# Mutating a nanobody against a phage gp6-like connector protein

The starting design is a 122-residue nanobody that sits against the helices of a phage gp6-like head-tail connector protein from the Rhizobium/Agrobacterium group. All structures and binding outcomes here are computed predictions, not measurements.

Target sequence: MASVSLAEAKAHLRVDYPEDDAYVSTLINAAEGYISEIGVPTDKLASPPVKHAALLLVGHWFAFREAAAEKPPQAIAFGVDALVQPFREVSF

Starting nanobody: QVQLVESGGGLVQAGASLRLSCAASGSFASYRNPIMGWYRQAPGKQRELVAAIQIGSGDTNYADSVKGRFTISRDRAKNMVYLQMNSLKPEDTAVYYCNFMHVLGLPLYQSWGQGTQVTVSS

Predicted complex (target, then binder):
Amino acid sequence: MASVSLAEAKAHLRVDYPEDDAYVSTLINAAEGYISEIGVPTDKLASPPVKHAALLLVGHWFAFREAAAEKPPQAIAFGVDALVQPFREVSF
Amino acid sequence: QVQLVESGGGLVQAGASLRLSCAASGSFASYRNPIMGWYRQAPGKQRELVAAIQIGSGDTNYADSVKGRFTISRDRAKNMVYLQMNSLKPEDTAVYYCNFMHVLGLPLYQSWGQGTQVTVSS
């Protein structure tokens, strides 16, 4: 179950129409799936910085869908990493 | 690389049913929870998402225009995704594309099939 709501994502994207709801929900799932894969436990997905990282990914992918999708720039990569690093369960 | 092959399209009358299949092959080893789905494109229109399923969790998303009529499902053992299309309407006429979506590092990687035509006559 997604911690970022469709309404939150649509507000971030500044989208007020319903035609892309299924696609936006799919992107939310992709973003949170990635964040979990890199070590953020499920109970931390609702944390505000982690939700913002998911929104950065959704925002980038949504914009590039309309402009013939491109790889995210390194600035997005660094922003996501910085937001989620404190919540990752990697110990050394 | 993931390769996708669609099948099951055709010409049908309004109100009929069709079942689309998508076979995925290739290297999946690093893809823990990919999303697969169906998009469609009618002539002169943008490609739009019809239905998606997160392979690991089974979570689904549907376009409003197909809710209650279309059902996406998966067979993980066979690497297959299906779209059951019931109560077909002429406005469902389009080329239907299978899509494989996953995050590889940070990029959102997508792979597309070549498409299968669905034509619904009145």
């Amino acid at each position: 179950m997604a911690s970022v709501s469709l309404a939150e994502a649509k507000a971030h994207l500044r989208v007020d129409y319903p035609e892309d709801d299924a696609y936006v929900s799919t992107l939310i799932n992709a973003a949170e799936g990635y964040i979990s894969e890199i070590g953020v436990p499920t109970d931390k997905l609702a944390s505000p910085p982690v939700k913002h990282a998911a929104l950065l990914l959704v925002g980038h992918w949504f914009a590039f869908r309309e402009a013939a999708a491109e790889k995210p720039p390194q600035a997005i990569a660094f922003g996501v990493d910085a937001l989620v690093q404190p919540f990752r369960e990697v110990s050394f | 690389q993931v390769q996708l092959v669609e099948s099951g399209g055709g010409l049908v009358q309004a109100g009929a049913s069709l079942r689309l299949s998508c076979a995925a092959s290739g290297s999946f080893a690093s893809y823990r929870n990919p999303i697969m789905g169906w998009y469609r494109q009618a002539p002169g229109k943008q490609r739009e998402l019809v239905a998606a399923i997160q392979i690991g969790s089974g979570d689904t998303n549907y376009a409003d225009s197909v809710k209650g009529r279309f059902t996406i499902s998966r067979d993980r053992a066979k690497n297959m995704v299906y779209l059951q299309m019931n109560s077909l309407k002429p406005e469902d006429t389009a080329v239907y594309y299978c899509n494989f979506m996953h995050v590889l590092g940070l990029p959102l990687y997508q792979s597309w099939g070549q498409g299968t035509q669905v034509t619904v006559s009145s």

Numbering runs sequentially along each chain and follows no antibody scheme. The nanobody's framework and first two binding loops, CDR1 and CDR2, cover a target helix from Ala22 to Ala30. Its CDR3 loop lies against target Tyr34, Trp61 and Ala77 and reaches the loop bearing Lys71 and Pro72.

Each variant mutates the parent sequence, meaning the best nanobody so far.

## Variant 1

Nanobody Ser30 grazes target Glu37, Ala52 rests on target Thr26, and Val103 meets target Tyr34 and Trp61. Would serine 30 to arginine, alanine 52 to glutamine and valine 103 to leucine together disrupt binding?

Result: Yes, predicted binding suffers, and the parent sequence stays. The variant cannot be placed reliably on the target. Larger side chains may crowd the interface, but no single mutation can be blamed.

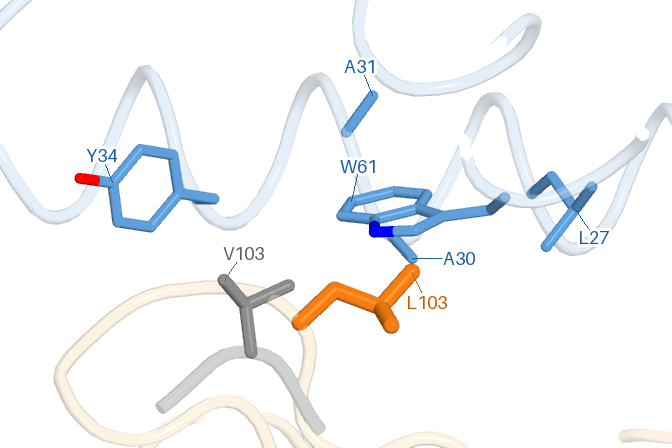
Valine 103 to leucine is overlaid on the parent's pose, with the old side chain gray, the new one orange, and target residues including Tyr34 and Trp61 blue. Each close-up shows one of several predicted models, with close polar atoms joined by dashes; the text follows the consensus of the predictions, so the two can differ.

## Variant 2

In CDR3, Pro107 lies against target Lys71 and Pro72. Would proline 107 to methionine be considered an affinity-maturing change?

Result: Yes, predicted affinity rises greatly, and this becomes the parent sequence. Met107 lies along target Ala69, Glu70 and Lys71, while nanobody Tyr39 loses contact with target Tyr23. The gain may come from methionine's reach or from freeing the backbone of proline's ring.

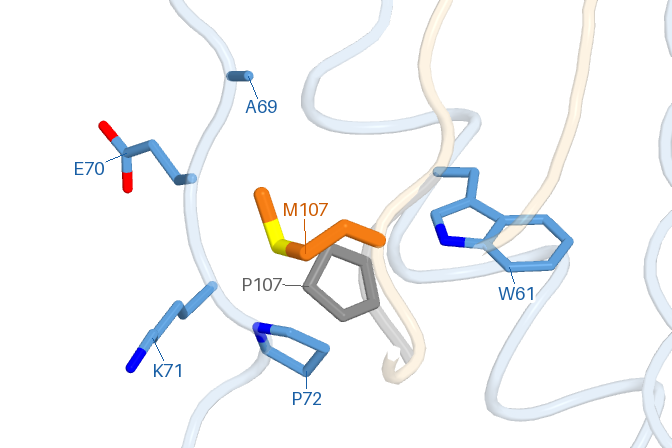
Proline 107 to methionine is shown with target Ala69, Glu70, Lys71 and Pro72.

## Variant 3

Nanobody Asp59 brushes target Met1 and Asn29, Val103 contacts target Tyr34 and Trp61, and Leu108 leans on that same tryptophan. Are aspartate 59 to glutamine, valine 103 to tyrosine and leucine 108 to glutamine bad news for binding?

Result: Yes, the prediction is very bad news, and none is kept. No dependable binding arrangement emerges. Added bulk and polarity beside the target's aromatic rings could be responsible, though the effects cannot be separated.

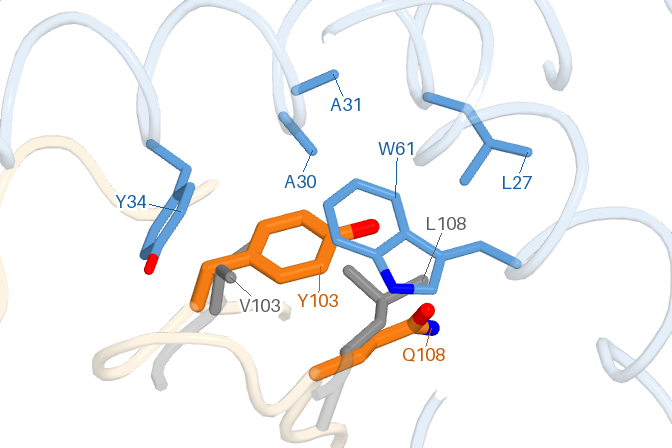
Valine 103 to tyrosine and leucine 108 to glutamine are overlaid on the parent's pose near target Tyr34 and Trp61.

## Variant 4

In CDR2, Ala52 touches target Thr26, and Asp59 skims target Met1 and Asn29. Nanobody Asn61 contacts target Ala22 and Ser25 and hydrogen-bonds to Thr26. Would alanine 52 to glycine, aspartate 59 to glutamate and asparagine 61 to arginine disrupt binding?

Result: Yes, modelled binding is severely disrupted, so the parent sequence stands. Where this variant sits is uncertain. Glycine removes a packing methyl group and arginine may be too long for asparagine's place, but neither is tested alone.

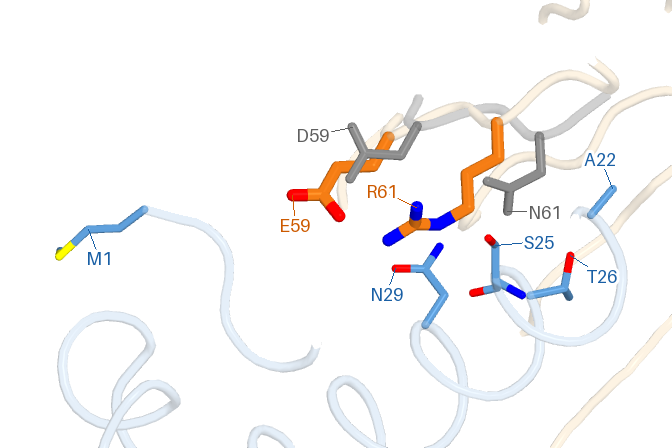
Asparagine 61 to arginine and aspartate 59 to glutamate appear with target Met1, Ser25, Thr26 and Asn29.

## Variant 5

In CDR3, Leu106 nestles against target Tyr34, Pro72 and Ala77, with a backbone hydrogen bond to Trp61. Would leucine 106 to methionine count as affinity maturation?

Result: Yes, computed affinity improves, and the mutation is carried forward. Met106 keeps those interactions and adds target Leu57 and Val80. Its longer, unbranched side chain probably reaches deeper into this hydrophobic pocket.

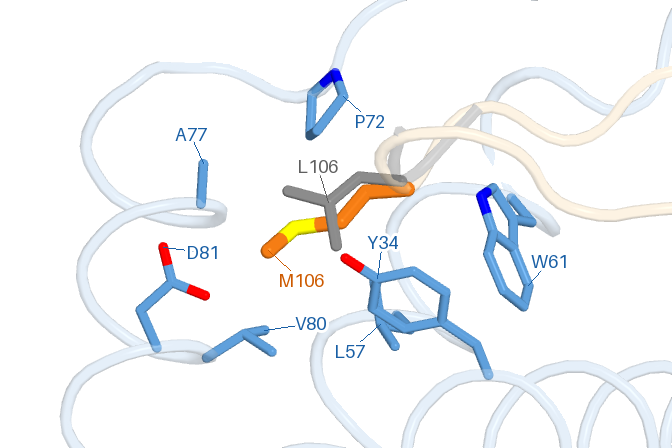
Leucine 106 to methionine is shown among target Tyr34, Leu57, Trp61, Pro72, Ala77 and Val80.

## Variant 6

Gln54 in CDR2 makes only glancing contact with target Asn29 and Gly33. Is glutamine 54 to asparagine bad news for binding?

Result: No, the prediction is neither good nor bad, and the parent sequence stays. Asn54 rests against target Asn29 and hydrogen-bonds to it. The new bond may only repay the cost of taking both amides away from water.

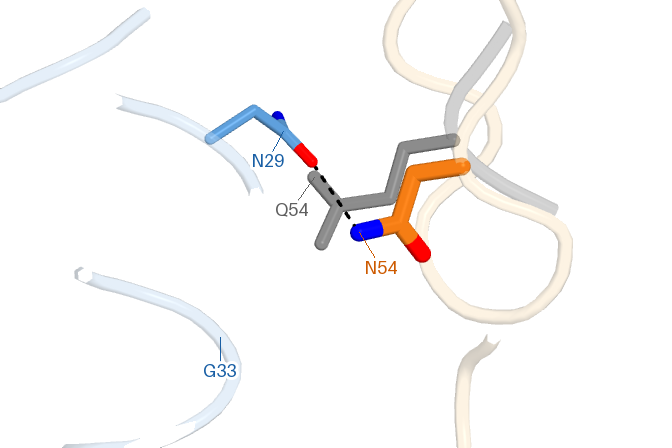
Glutamine 54 to asparagine appears beside target Asn29 and Gly33.

## Variant 7

Ile35 in CDR1 sits on target Thr26, Asn29 and Ala30. Would isoleucine 35 to methionine disrupt binding to the target?

Result: Yes, binding is predicted to weaken, so isoleucine remains. Met35 touches the same residues, but target Thr26 loses its packing with nanobody Ala52 and its hydrogen bond with nanobody Asn61. The stiffer, branched isoleucine may seat the helix better for these neighbours.

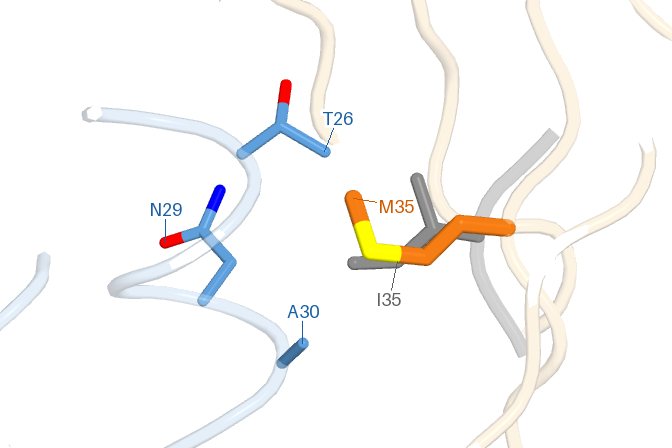
Isoleucine 35 to methionine is shown against target Thr26, Asn29 and Ala30.

## Variant 8

Nanobody Gln54 still just skims target Asn29 and Gly33. Would glutamine 54 to valine be an affinity-maturing change?

Result: Yes, it matures predicted affinity and joins the parent sequence. Val54 presses on target Asn29, nanobody Asn61 gains a hydrogen bond to that residue, and nanobody Met101 now meets target Thr26. Since asparagine brought no gain here, valine's nonpolar, branched shape probably matters more than shortening alone.

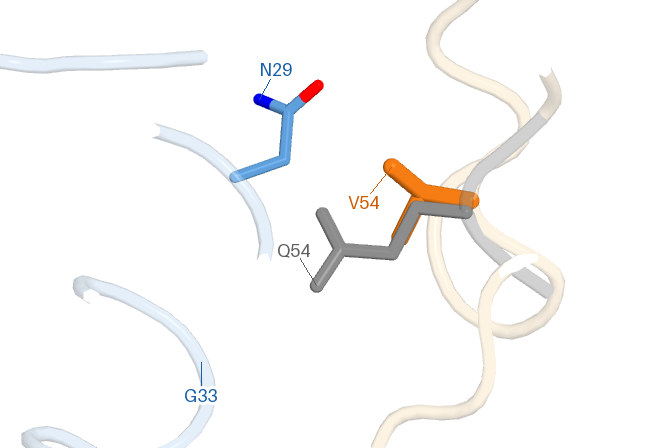
Glutamine 54 to valine is drawn with target Asn29 and Gly33.

## Variant 9

Asn33 in CDR1 rests on target Gly33 and hydrogen-bonds to its backbone. May I ask whether asparagine 33 to serine is bad news for binding?

Result: No, modelled binding is about the same, and asparagine stays. Ser33 still touches target Gly33 but bonds to target Glu37 instead, while nanobody Met107 loses contact with target Ala69. The exchange appears roughly even.

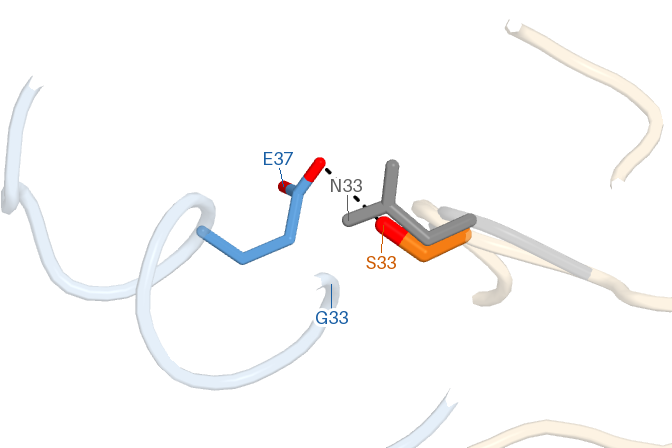
Asparagine 33 to serine appears beside target Gly33 and Glu37.

## Variant 10

Arg32 in CDR1 lies against target Glu37 and forms a salt bridge with it. Would arginine 32 to tyrosine disrupt binding?

Result: No, predicted binding looks undisturbed, and the parent sequence is retained. Tyr32 keeps the packing without the charge pair. The salt bridge probably adds little, as is common where water screens the charges.

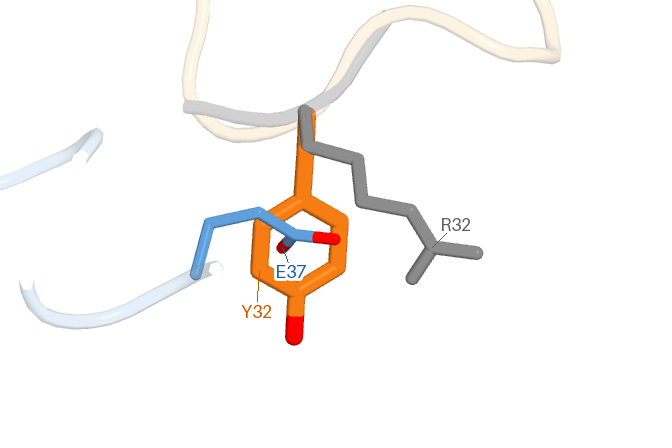
Arginine 32 to tyrosine is shown with target Glu37.

## Variant 11

Nanobody Asp59 hydrogen-bonds to the backbone of target Met1. In CDR3, Met101 touches target Thr26, and Val103 fits against target Ala30, Tyr34 and Trp61. Would aspartate 59 to valine, methionine 101 to glutamine and valine 103 to tyrosine mature affinity?

Result: No, they sharply erode expected affinity and are dropped. No reliable complex is predicted. Tyr103 also appeared in variant 3, which casts suspicion on its bulk without isolating it.

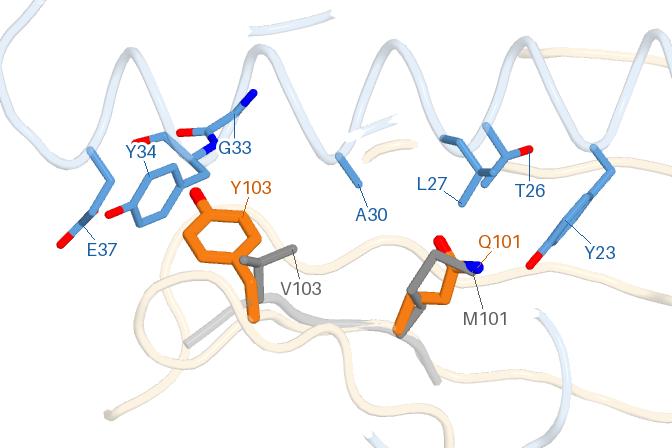
Valine 103 to tyrosine and methionine 101 to glutamine appear with target Thr26, Ala30, Tyr34 and Glu37.

## Variant 12

In CDR2, Asp59 has its hydrogen bond to the backbone of target Met1. Is aspartate 59 to serine bad news for binding?

Result: No, it is predicted to be neither good nor bad, so aspartate stays. Ser59 makes no lasting target contact. A bond to a chain end, which is often mobile, may be worth little.

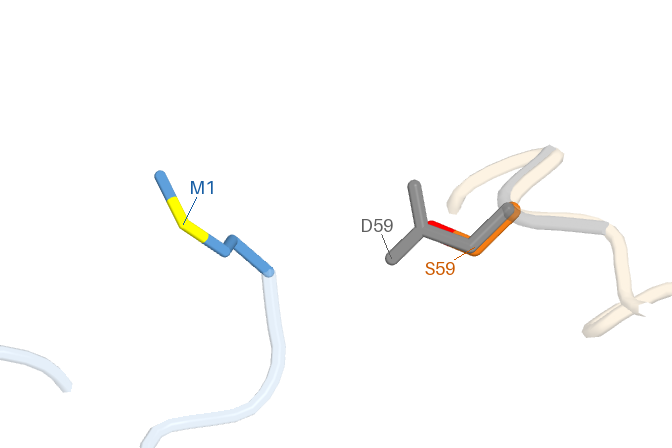
Aspartate 59 to serine is drawn with target Met1.

## Variant 13

Nanobody Met107 runs along target Ala69, Glu70 and Lys71. Would methionine 107 to proline, restoring the starting residue, disrupt binding?

Result: Yes, computed binding weakens, and the reversal is discarded. Pro107 touches target Ala69 and Pro72 instead. As in variant 2, proline fares worse than methionine, possibly because it restricts the shape of CDR3.

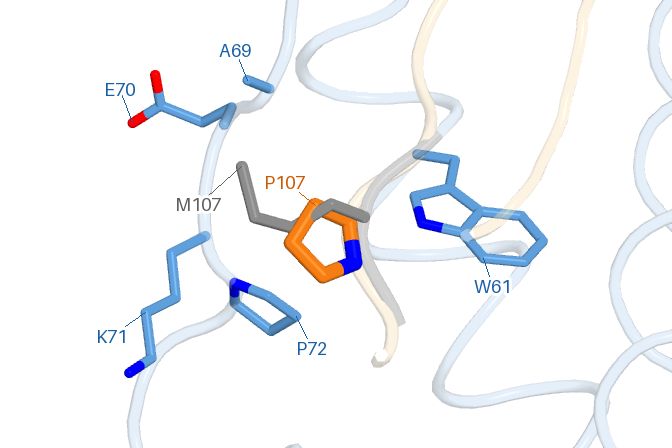
Methionine 107 to proline appears beside target Ala69, Glu70, Lys71 and Pro72.

## Variant 14

Asn61 in CDR2 contacts target Ser25 and hydrogen-bonds to Thr26 and Asn29. Would asparagine 61 to glutamine be considered affinity-maturing?

Result: No, it erodes predicted affinity, and asparagine stays. Gln61 still touches target Ser25 but loses the hydrogen bonds, and nanobody Ala52 parts from target Thr26. The extra methylene probably carries the amide past its partners.

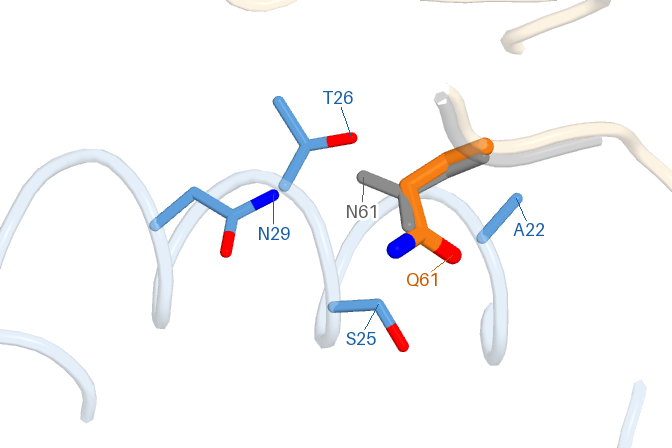
Asparagine 61 to glutamine is shown with target Ala22, Ser25, Thr26 and Asn29.

## Variant 15

Val103 in CDR3 is tucked against target Ala30, Tyr34 and Trp61. Is valine 103 to phenylalanine bad news for binding?

Result: Yes, it is bad news for modelled binding and is not kept. Phe103 retains target Tyr34 but trades Ala30 and Trp61 for Gly33 and Glu37. The ring seems too large for valine's niche.

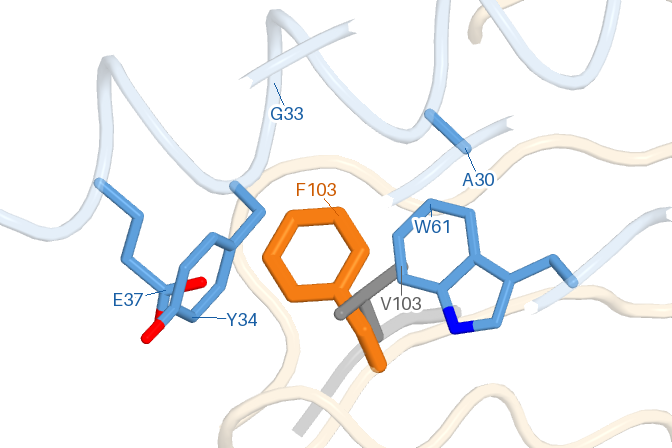
Valine 103 to phenylalanine appears among target Ala30, Gly33, Tyr34, Glu37 and Trp61.

## Variant 16

In CDR3, Leu104 has no persistent target contact, Gly105 brushes target Tyr34, and Met107 lies along target Ala69, Glu70 and Lys71. Would leucine 104 to arginine, glycine 105 to glutamate and methionine 107 to threonine disrupt binding?

Result: No, together they enhance predicted binding, and all three enter the parent sequence. Arg104 finds no steady partner on the target, Glu105 grazes target Tyr34 and Pro72, and Thr107 keeps only target Ala69. These contacts do not explain the gain, and no single mutation can be credited. Methionine's reach is apparently not essential at position 107.

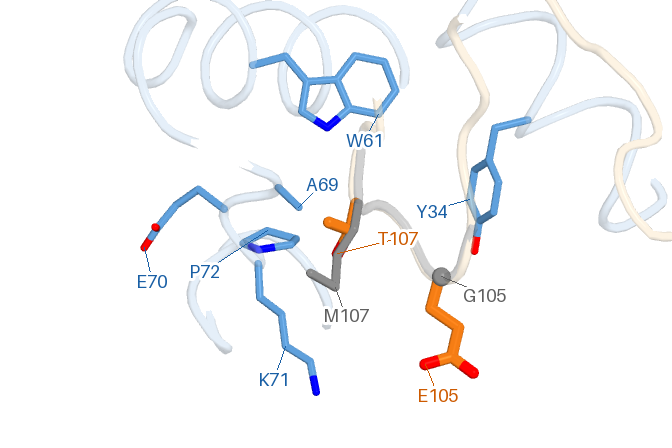
Methionine 107 to threonine and glycine 105 to glutamate are shown with target Tyr34 and Ala69 through Pro72.

## Variant 17

Nanobody Asp59 still hydrogen-bonds to the backbone of target Met1. Would aspartate 59 to leucine be an affinity-maturing change?

Result: No, computed affinity stays about flat, and the parent sequence stands. Leu59 only brushes target Met1 and Asn29. As with serine, the lost bond seems dispensable.

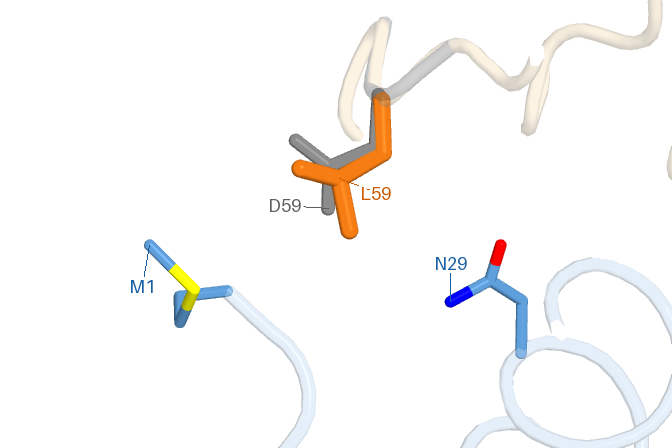
Aspartate 59 to leucine is drawn with target Met1 and Asn29.

## Variant 18

Nanobody Val103 remains against target Ala30, Tyr34 and Trp61. May I ask whether valine 103 to isoleucine is bad news for binding?

Result: No, the prediction is neither good nor bad, and valine stays. Ile103 keeps the same partners, probably because it shares valine's branching and adds only one carbon.

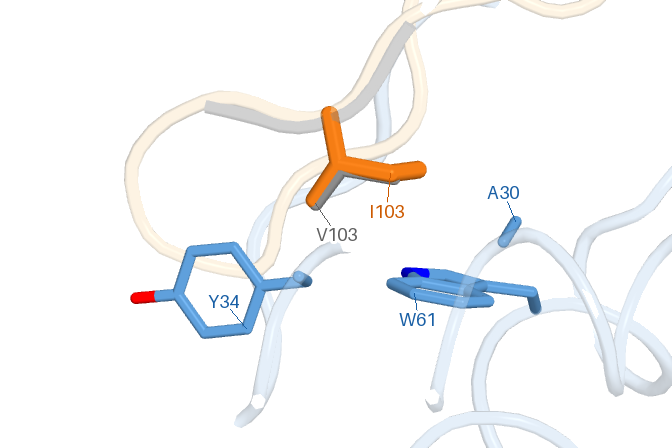
Valine 103 to isoleucine appears against target Ala30, Tyr34 and Trp61.

## The best design

Variant 16 is the best overall, with a confidently modelled interface and far better predicted binding than the start. It carries glutamine 54 to valine, leucine 104 to arginine, glycine 105 to glutamate, leucine 106 to methionine and, by way of methionine, proline 107 to threonine.

Final nanobody: QVQLVESGGGLVQAGASLRLSCAASGSFASYRNPIMGWYRQAPGKQRELVAAIVIGSGDTNYADSVKGRFTISRDRAKNMVYLQMNSLKPEDTAVYYCNFMHVREMTLYQSWGQGTQVTVSS

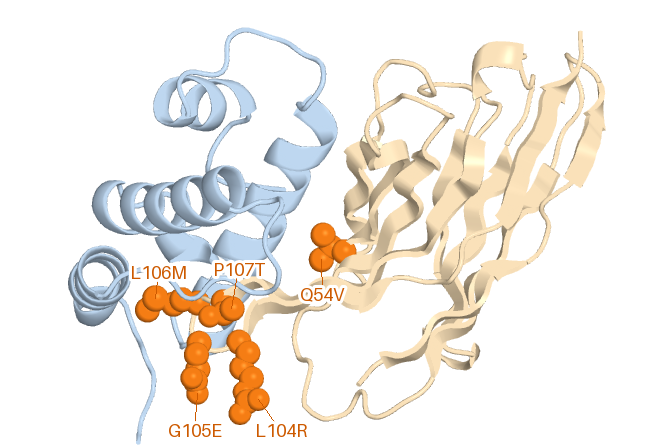
The final complex shows the target in pale blue and the nanobody in pale orange, with side chains that differ from the start as orange spheres.

## What does this target want from a binder?

The predictions favor well-fitted hydrophobic side chains around target Tyr34 and Trp61. In the nanobody, that means valine or isoleucine at 103 and a methionine at 106 that reaches target Leu57 and Val80. Nanobody Leu108 also covers this patch, though it is never changed alone.

Along the target helix bearing Thr26 and Asn29, they favor compact nanobody residues: branched Ile35 and Val54 for packing, and Asn61 for hydrogen bonds. Nanobody positions 32, 33 and 59 tolerate the single substitutions tried, while Arg104, Glu105 and Thr107 are supported only as a set.

The predictions argue against proline at nanobody position 107, an aromatic ring at 103, methionine at 35 and a longer side chain at 61.